A phenylalanine on a loop of the target, a glyoxalase/bleomycin resistance protein/dioxygenase, lay surrounded by nonpolar side chains of the starting 70-residue minibinder. Beside it, the binder's second helix crossed a set of strands rich in aromatic residues. All structures and binding changes came from computational predictions of the interface, not from measurement.

Target sequence: MINSAKEERMSAQSKSKSATKRKPTKSRHTTPTICWFEIPADDPQRAKKFYGSLFGWKIQKFPGAEDYWHIDTGSGDRMRDGGLMARKHPEHSITNYVAVSSVEKSAAKVEKLGGTICKPKTAIPQMGYFAICQDTEGNEFALWEMNARAT

Starting binder, the initial lead: SDAEYLLRELLRMYPPALIVMNFADFAEKNGFDVDFSDEDLNEEFEEAMREFLEDIGVSPETLRRLRRRQ

Structure prediction before any mutation:
């Protein structure tokens, strides 16, 4: 009886969590997270071979782009993929794209916290807003806000 | 094709990370099983491009307007 009750409680808890696993009620829970990473390379084919051999990443040139490859890490979430590209300048480093609920508010906080806005809030019409920033350490990163009404 | 041209212009005008990320997400959510290989540009990839561009309101006309501002 005791062992049965214990097993039922464990099963009920597991089933309850699984059965009531709802998305956090807050998409208001849009916790800022990296939605894309971008690796610059002096030789993209060499980098493709390196990462493909090391991690088994699928790295394929994106049609229509001259020097841009899509990186599929196998996460199953396109908003966790990355890009491989030709280095554009000597200081071009890995750039993280961070999904935020408001590029305007986050960019203001970047400045308040001692960072720099390199490219201000910019619309990609009907897709969203982005900004290019630099942290207090000189690392470039981007802010991204998905917004179908961006203008 | 028109779709290929329009996508290429978006990739020049905006950060390619954002274009590629949003296209890949769109294609998956709409049931396109596309291969990103440039060696295998296929009919399904072309259709995904066309539908993506429609979804975000990009056409030859809207692109001409965007270029005039560039």
């Amino acid at each position: 009886m005791i062992n049965s009750a214990k097993e039922e409680r464990m099963s009920a808890q597991s089933k309850s969590k699984s059965a009531t696993k709802r998305k956090p009620t807050k998409s208001r829970h849009t916790t800022p997270t990296i939605c894309w990473f971008e690796i610059p390379a002096d030789d993209p084919q060499r980098a493709k071979k390196f990462y493909g051999s090391l991690f088994g990443w699928k790295i394929q040139k994106f049609p229509g782009a001259e020097d841009y490859w899509h990186i599929d890490t196998g996460s199953g979430d396109r908003m966790r993929d990355g890009g491989l590209m030709a280095r554009k300048h000597p200081e071009h480093s890995i750039t993280n794209y961070v999904a935020v609920s408001s590029v305007e508010k986050s960019a203001a906080k970047v400045e308040k916290l001692g960072g720099t806005i390199c490219k201000p809030k910019t619309a990609i019409p009907q897709m969203g807003y982005f900004a290019i920033c630099q942290d207090t350490e000189g690392n470039e990163f981007a802010l991204w806000e998905m917004n179908a009404r961006a203008t | 094709s028109d779709a290929e041209y329009l996508l290429r212009e978006l990739l020049r005008m905006y950060p390619p990370a954002l274009i590629v990320m949003n296209f890949a997400d769109f294609a998956e959510k709409n049931g396109f099983d596309v291969d990103f290989s440039d060696e295998d540009l296929n009919e399904e990839f072309e259709e995904a491009m066309r539908e993506f561009l429609e979804d975000i309101g990009v056409s030859p006309e809207t692109l001409r307007r965007l270029r005039r501002r560039q």

Substituted residues below belong to the binder, and their contact partners to the target.

The first variant combined Ala17 to Phe, Val20 to Asp, Met21 to Asp and Phe45 to Val, and ranked far worse. It could not be placed reliably on the target. Ala17, Val20 and Met21 had all rested against target Trp36, so a bulky ring and two carboxylates probably suited that nonpolar surface poorly.

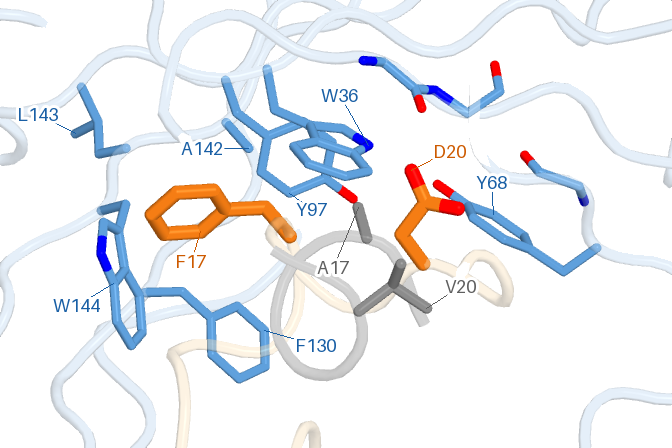
Ala17 to Phe and Val20 to Asp, overlaid on the earlier pose near target Trp36 and Tyr97, with old side chains gray, new ones orange and target residues blue. The close-ups each come from a single predicted structure, whose polar contacts are dashed; the description keeps to bonds found in a majority of the models.

Leu11 to Phe, Ala17 to Leu, Glu28 to Val and Phe36 to Trp were together predicted to weaken binding greatly. The binder shifted, position 28 lost its salt bridge to target Arg78, and position 36 left Gln60 and His70. The larger side chains may have forced the move.

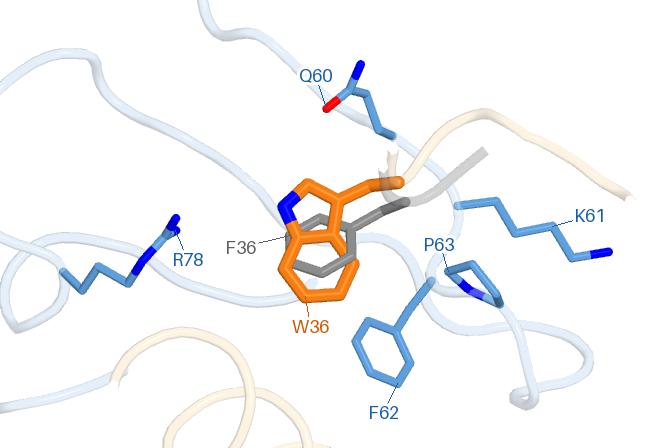
Phe36 to Trp near target Gln60 and Phe62, with the old binder overlaid on the new pose.

With Leu18 to Trp, Ile19 to Gly and Asn22 to Thr, the design ranked far worse. No dependable binding mode emerged. Leu18 had sat among target Tyr97, Ile124, Phe130 and Trp144, a pocket that tryptophan may overfill, while glycine could have loosened helix 2.

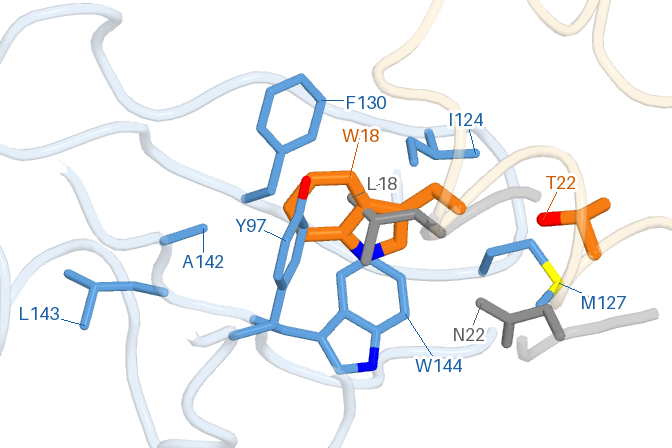
Leu18 to Trp and Asn22 to Thr near target Tyr97, Met127 and Trp144.

Leu11 to Met, Ala17 to Gly, Val20 to Ala and Ile56 to Val left the ranking about unchanged. Gly17 gained a backbone hydrogen bond to target Glu38, while Ala20 kept Trp36 and Phe62 but lost Tyr68 and His70. Gains and losses may have cancelled.

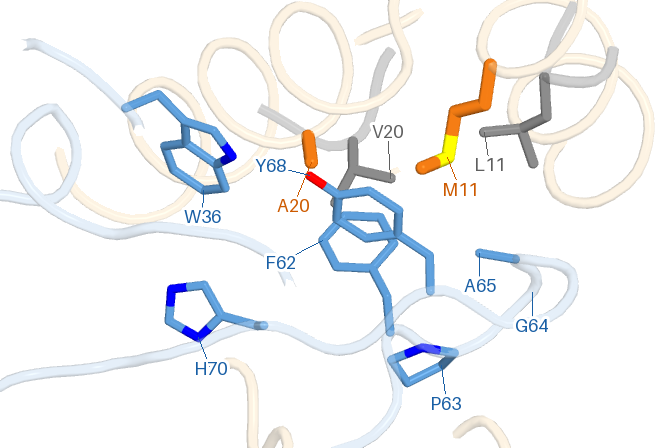
Val20 to Ala and Leu11 to Met near target Trp36, Phe62 and Tyr68.

A variant carrying Ala17 to Ile, Val20 to Ile and Asp38 to Tyr ranked far worse. Ile17 reached target Trp144, but Ile20 lost Tyr68 and His70, and helix 2 gave up contacts with Cys35, Arg78 and Met79. Added bulk over Trp36 plausibly disturbed the helix's seating.

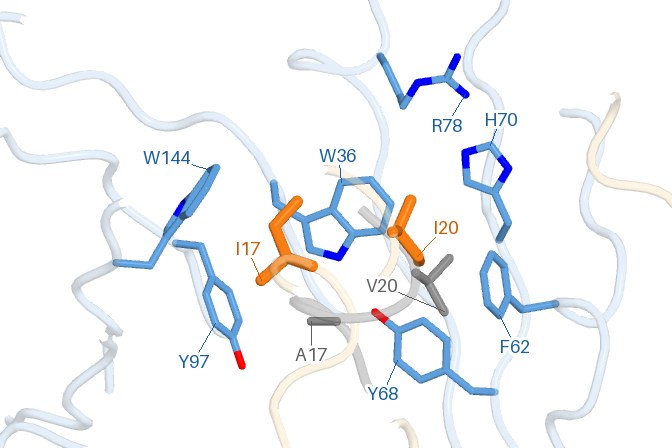
Ala17 to Ile and Val20 to Ile near target Trp36, Phe62 and Trp144.

Arg8 to Leu, Leu18 to Lys and Phe45 to Tyr were predicted to weaken binding sharply. Lys18 lost target Phe130 and brought a charge into a nonpolar pocket, a likely penalty. Tyr45 kept Pro63 but no longer met Phe62.

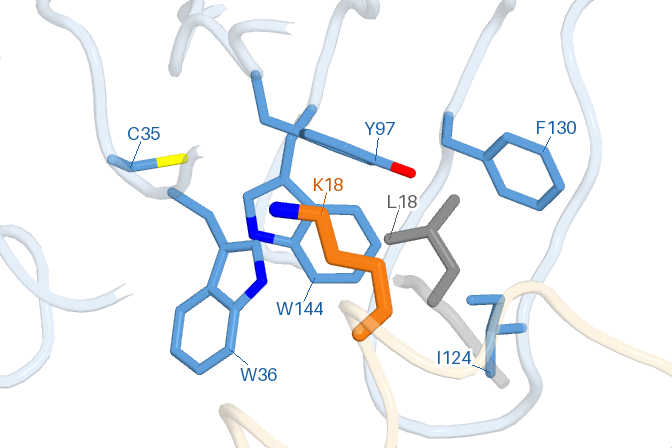
Leu18 to Lys among target Tyr97, Ile124, Phe130 and Trp144.

The combination of Glu4 to Trp, Leu7 to Ile, Glu28 to Gln and Leu66 to Met ranked better and became the current lead. Trp4 lay against target Pro63, where glutamate had made no stable contact. Gln28 exchanged the Arg78 salt bridge for a hydrogen bond to the Gly76 backbone, while still touching Arg78. Either gain may have outweighed the loss of the binder's hydrogen bonds to Gln60.

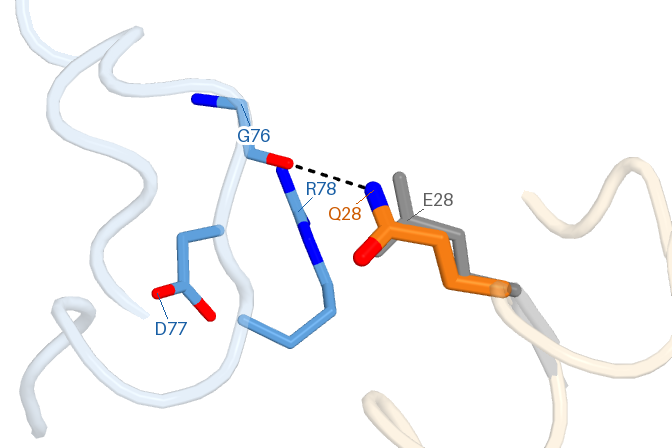
Glu28 to Gln beside target Gly76, Asp77 and Arg78.

Adding Ala24 to Leu, Leu41 to Pro and Arg67 to Lys was predicted to strengthen binding, and all three were carried into the current lead. Leu24 spanned target His70 and Arg78, whereas alanine had reached only Arg78. Pro41 stayed on Pro63 and may have stiffened its own loop, where Ser37 now hydrogen-bonded to Gln60, and Phe36 and Glu39 met Lys61. Lys67 made no lasting contact.

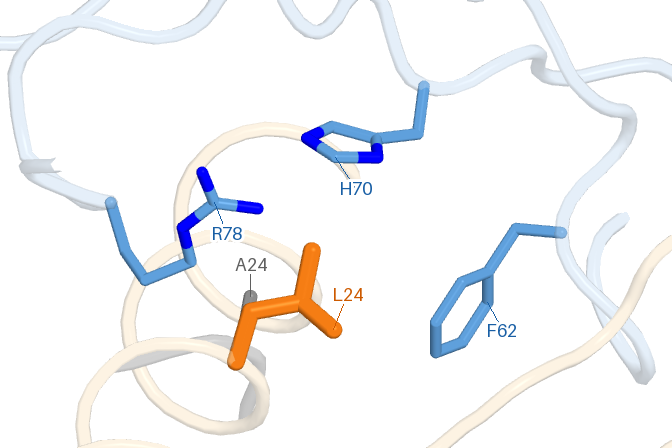
Ala24 to Leu near target Phe62, His70 and Arg78.

Ala17 to Pro, Asn22 to Met, Gln28 to Lys and Phe36 to Leu ranked worse than this lead. Leu36 lost target Lys61, and the bond from Ser37 to Gln60 disappeared. However, Pro17 and Met22 both touched more of the target, so the contacts did not clearly explain the decline.

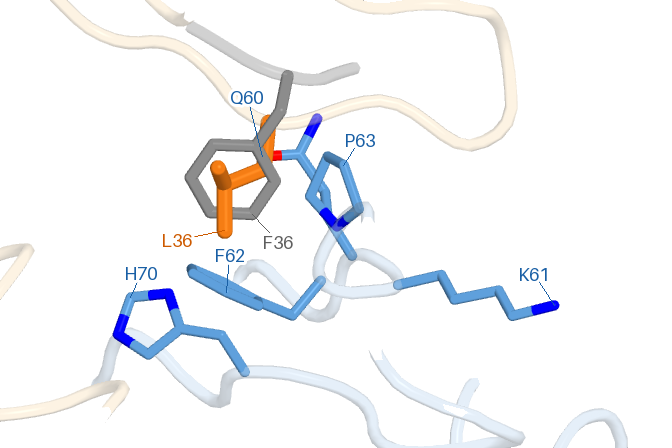
Phe36 to Leu near target Gln60, Lys61 and His70.

Substituting Trp4 to Leu, Ala17 to Gly, Gln28 to Glu and Phe45 to Asp was predicted to weaken binding. The salt bridge to target Arg78 returned, but Asp45 left Phe62 and Pro63. Since Gly17 had appeared in a neutral variant, losing the Phe45 ring was a likelier cause.

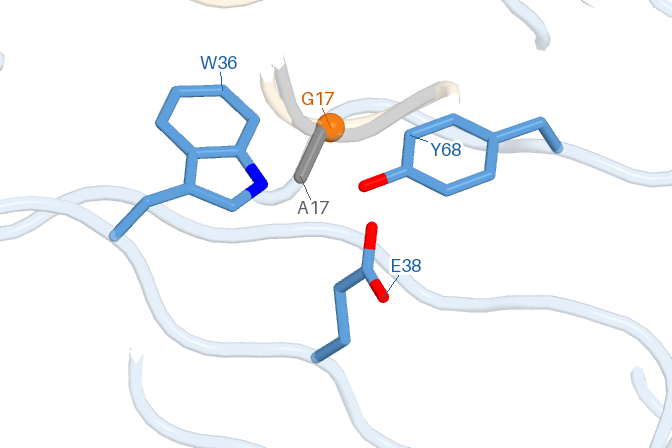
Ala17 to Gly near target Trp36 and Glu38, with the old binder overlaid on the new pose.

With Arg8 to Lys, Ala17 to Val and Val20 to Leu, the binder ranked worse. Val17 added backbone hydrogen bonds to target Glu38 and Tyr68, but Leu20 traded Trp36 for His70, and Met21 and Asp25 lost Met79. This again suggested limited room beneath helix 2.

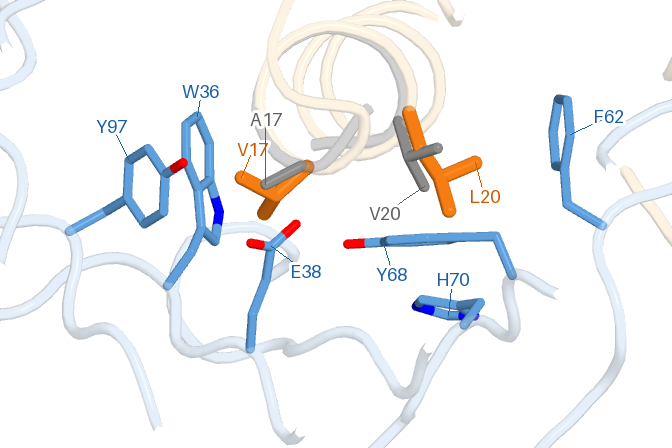
Ala17 to Val and Val20 to Leu near target Trp36, Glu38 and His70.

Arg12 to Phe, Ser37 to Thr, Glu39 to Ser and Phe52 to Tyr made little difference to predicted binding and were not kept. Phe12 stayed off the target, Thr37 touched Gln60 without the hydrogen bond, and Ser39 retained Lys61. Tyr52 only grazed Met127, but a new backbone bond from binder Asp38 to Gln60 perhaps compensated.

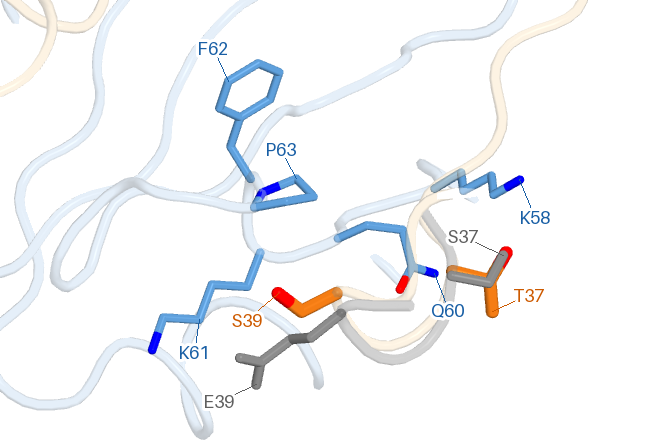
Glu39 to Ser and Ser37 to Thr beside target Gln60 and Lys61.

The variant with Tyr14 to Phe, Glu39 to Arg, Phe52 to Leu and Ile56 to Gln ranked worse. Although Phe14 gained target Phe130, Arg39 put a probably repulsive positive charge beside Lys61. Leu52 scarcely reached Met127, and position 56 lost its backbone hydrogen bond to Gln126.

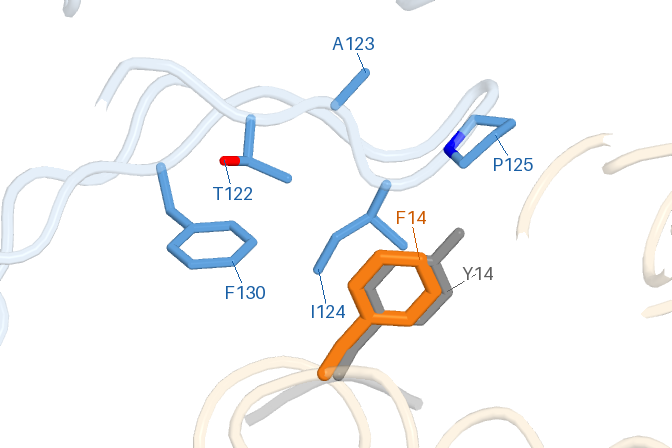
Tyr14 to Phe near target Ile124 and Phe130.

Asn22 to Gln, Phe23 to Met, Phe36 to Trp and Gly57 to Ala were predicted to weaken binding greatly. Trp36 hydrogen-bonded to target Gln60 and His70 but left Lys61, while Ser37 lost its bond to Gln60, and Met21 and Asp25 lost Met79. These mixed changes did not readily account for so large a drop.

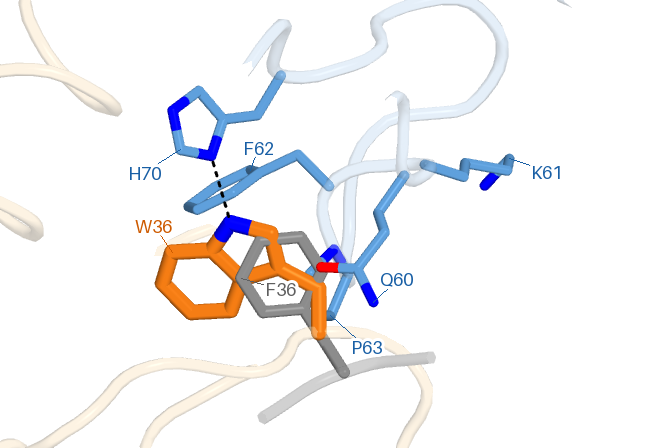
Phe36 to Trp near target Gln60, Phe62 and His70.

Combining Pro15 to Phe, Leu24 to Glu, Asp25 to Glu and Ile56 to Thr gave a variant that ranked far worse. Glu24 hydrogen-bonded to target His70 but sat near Asp81, where repulsion was likely. The binder moved, losing contacts with Met79 and hydrogen bonds to Gly76 and Gln126.

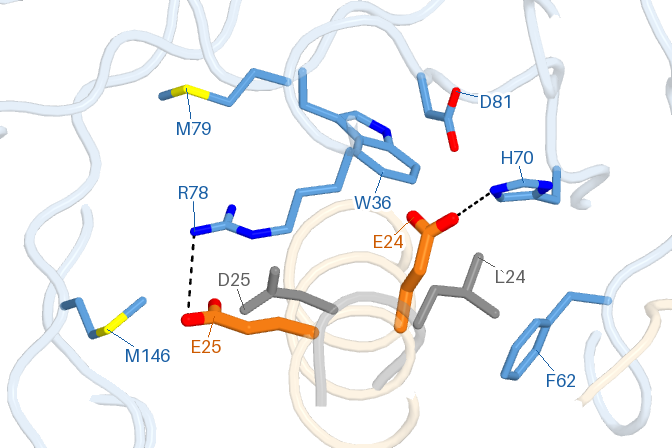
Leu24 to Glu and Asp25 to Glu near target His70, Met79 and Asp81.

Met21 to Thr, Ser37 to Asn and Phe45 to Pro ranked far worse. Methionine had reached target Cys35, Trp36, Met79 and Trp144, whereas the shorter threonine kept only Trp36. Pro45 lost Phe62 and may also have distorted helix 3.

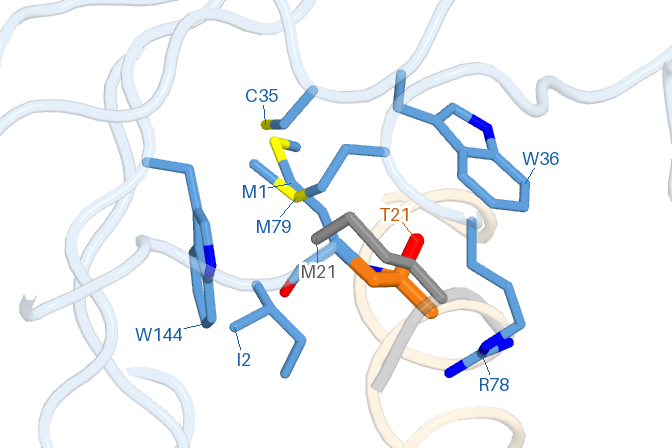
Met21 to Thr near target Cys35, Trp36, Met79 and Trp144.

A variant bearing Leu11 to Phe, Leu18 to Gln, Val20 to Phe and Phe45 to Tyr was predicted to weaken binding sharply. Gln18 kept leucine's neighbors, but burying an amide among them was probably costly. Phe11 and Tyr45 both lost target Phe62, and Met21 lost Met79.

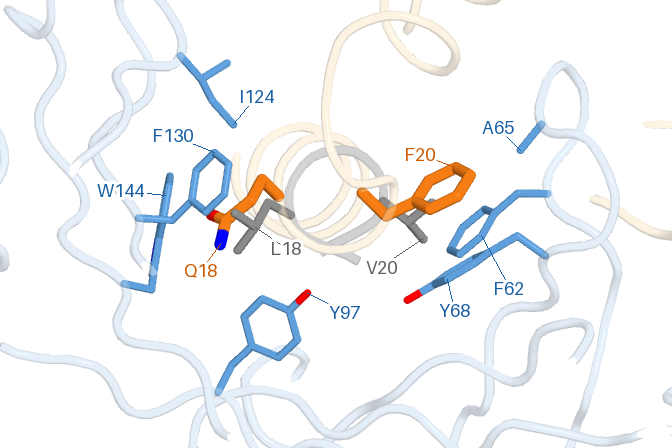
Leu18 to Gln and Val20 to Phe near target Phe62, Tyr97 and Phe130.

The best design ranked far better than the start. It carried Glu4 to Trp, Leu7 to Ile, Ala24 to Leu, Glu28 to Gln, Leu41 to Pro, Leu66 to Met and Arg67 to Lys.

Final sequence: SDAWYLIRELLRMYPPALIVMNFLDFAQKNGFDVDFSDEDPNEEFEEAMREFLEDIGVSPETLRRMKRRQ

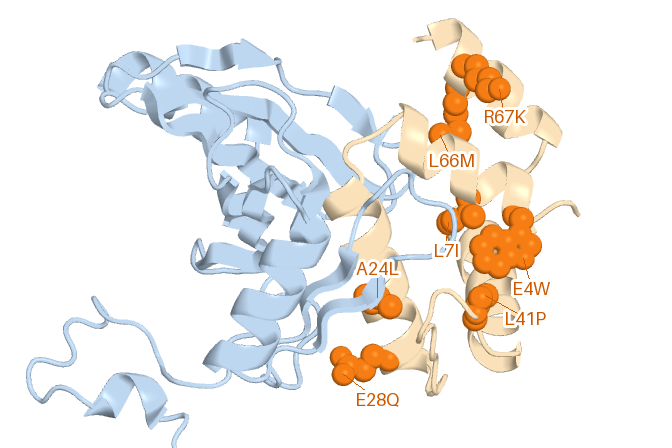
The final complex, with the target pale blue, the binder pale orange and side chains that differ from the start as orange spheres.

Because substitutions came in groups, preferences at single positions remain inferences. The predictions favored a closely fitted, nonpolar face on binder helix 2: small residues at 17 and 20 over target Trp36, leucine at 18 in the pocket lined by Tyr97 and Phe130, and methionine at 21 reaching Cys35 and Met79. They also favored phenylalanines at 36 and 45 against target Phe62. At the edges, gains accompanied an aromatic ring at 4, leucine at 24, a neutral hydrogen-bonding side chain at 28 and proline at 41.

The predictions disfavored variants with extra bulk at 17, 20 or 36, polar or charged residues at 18 or 21, or a replacement for Phe45. They also disfavored those that placed an acid at 24 near target Asp81, or a base at 39 beside target Lys61.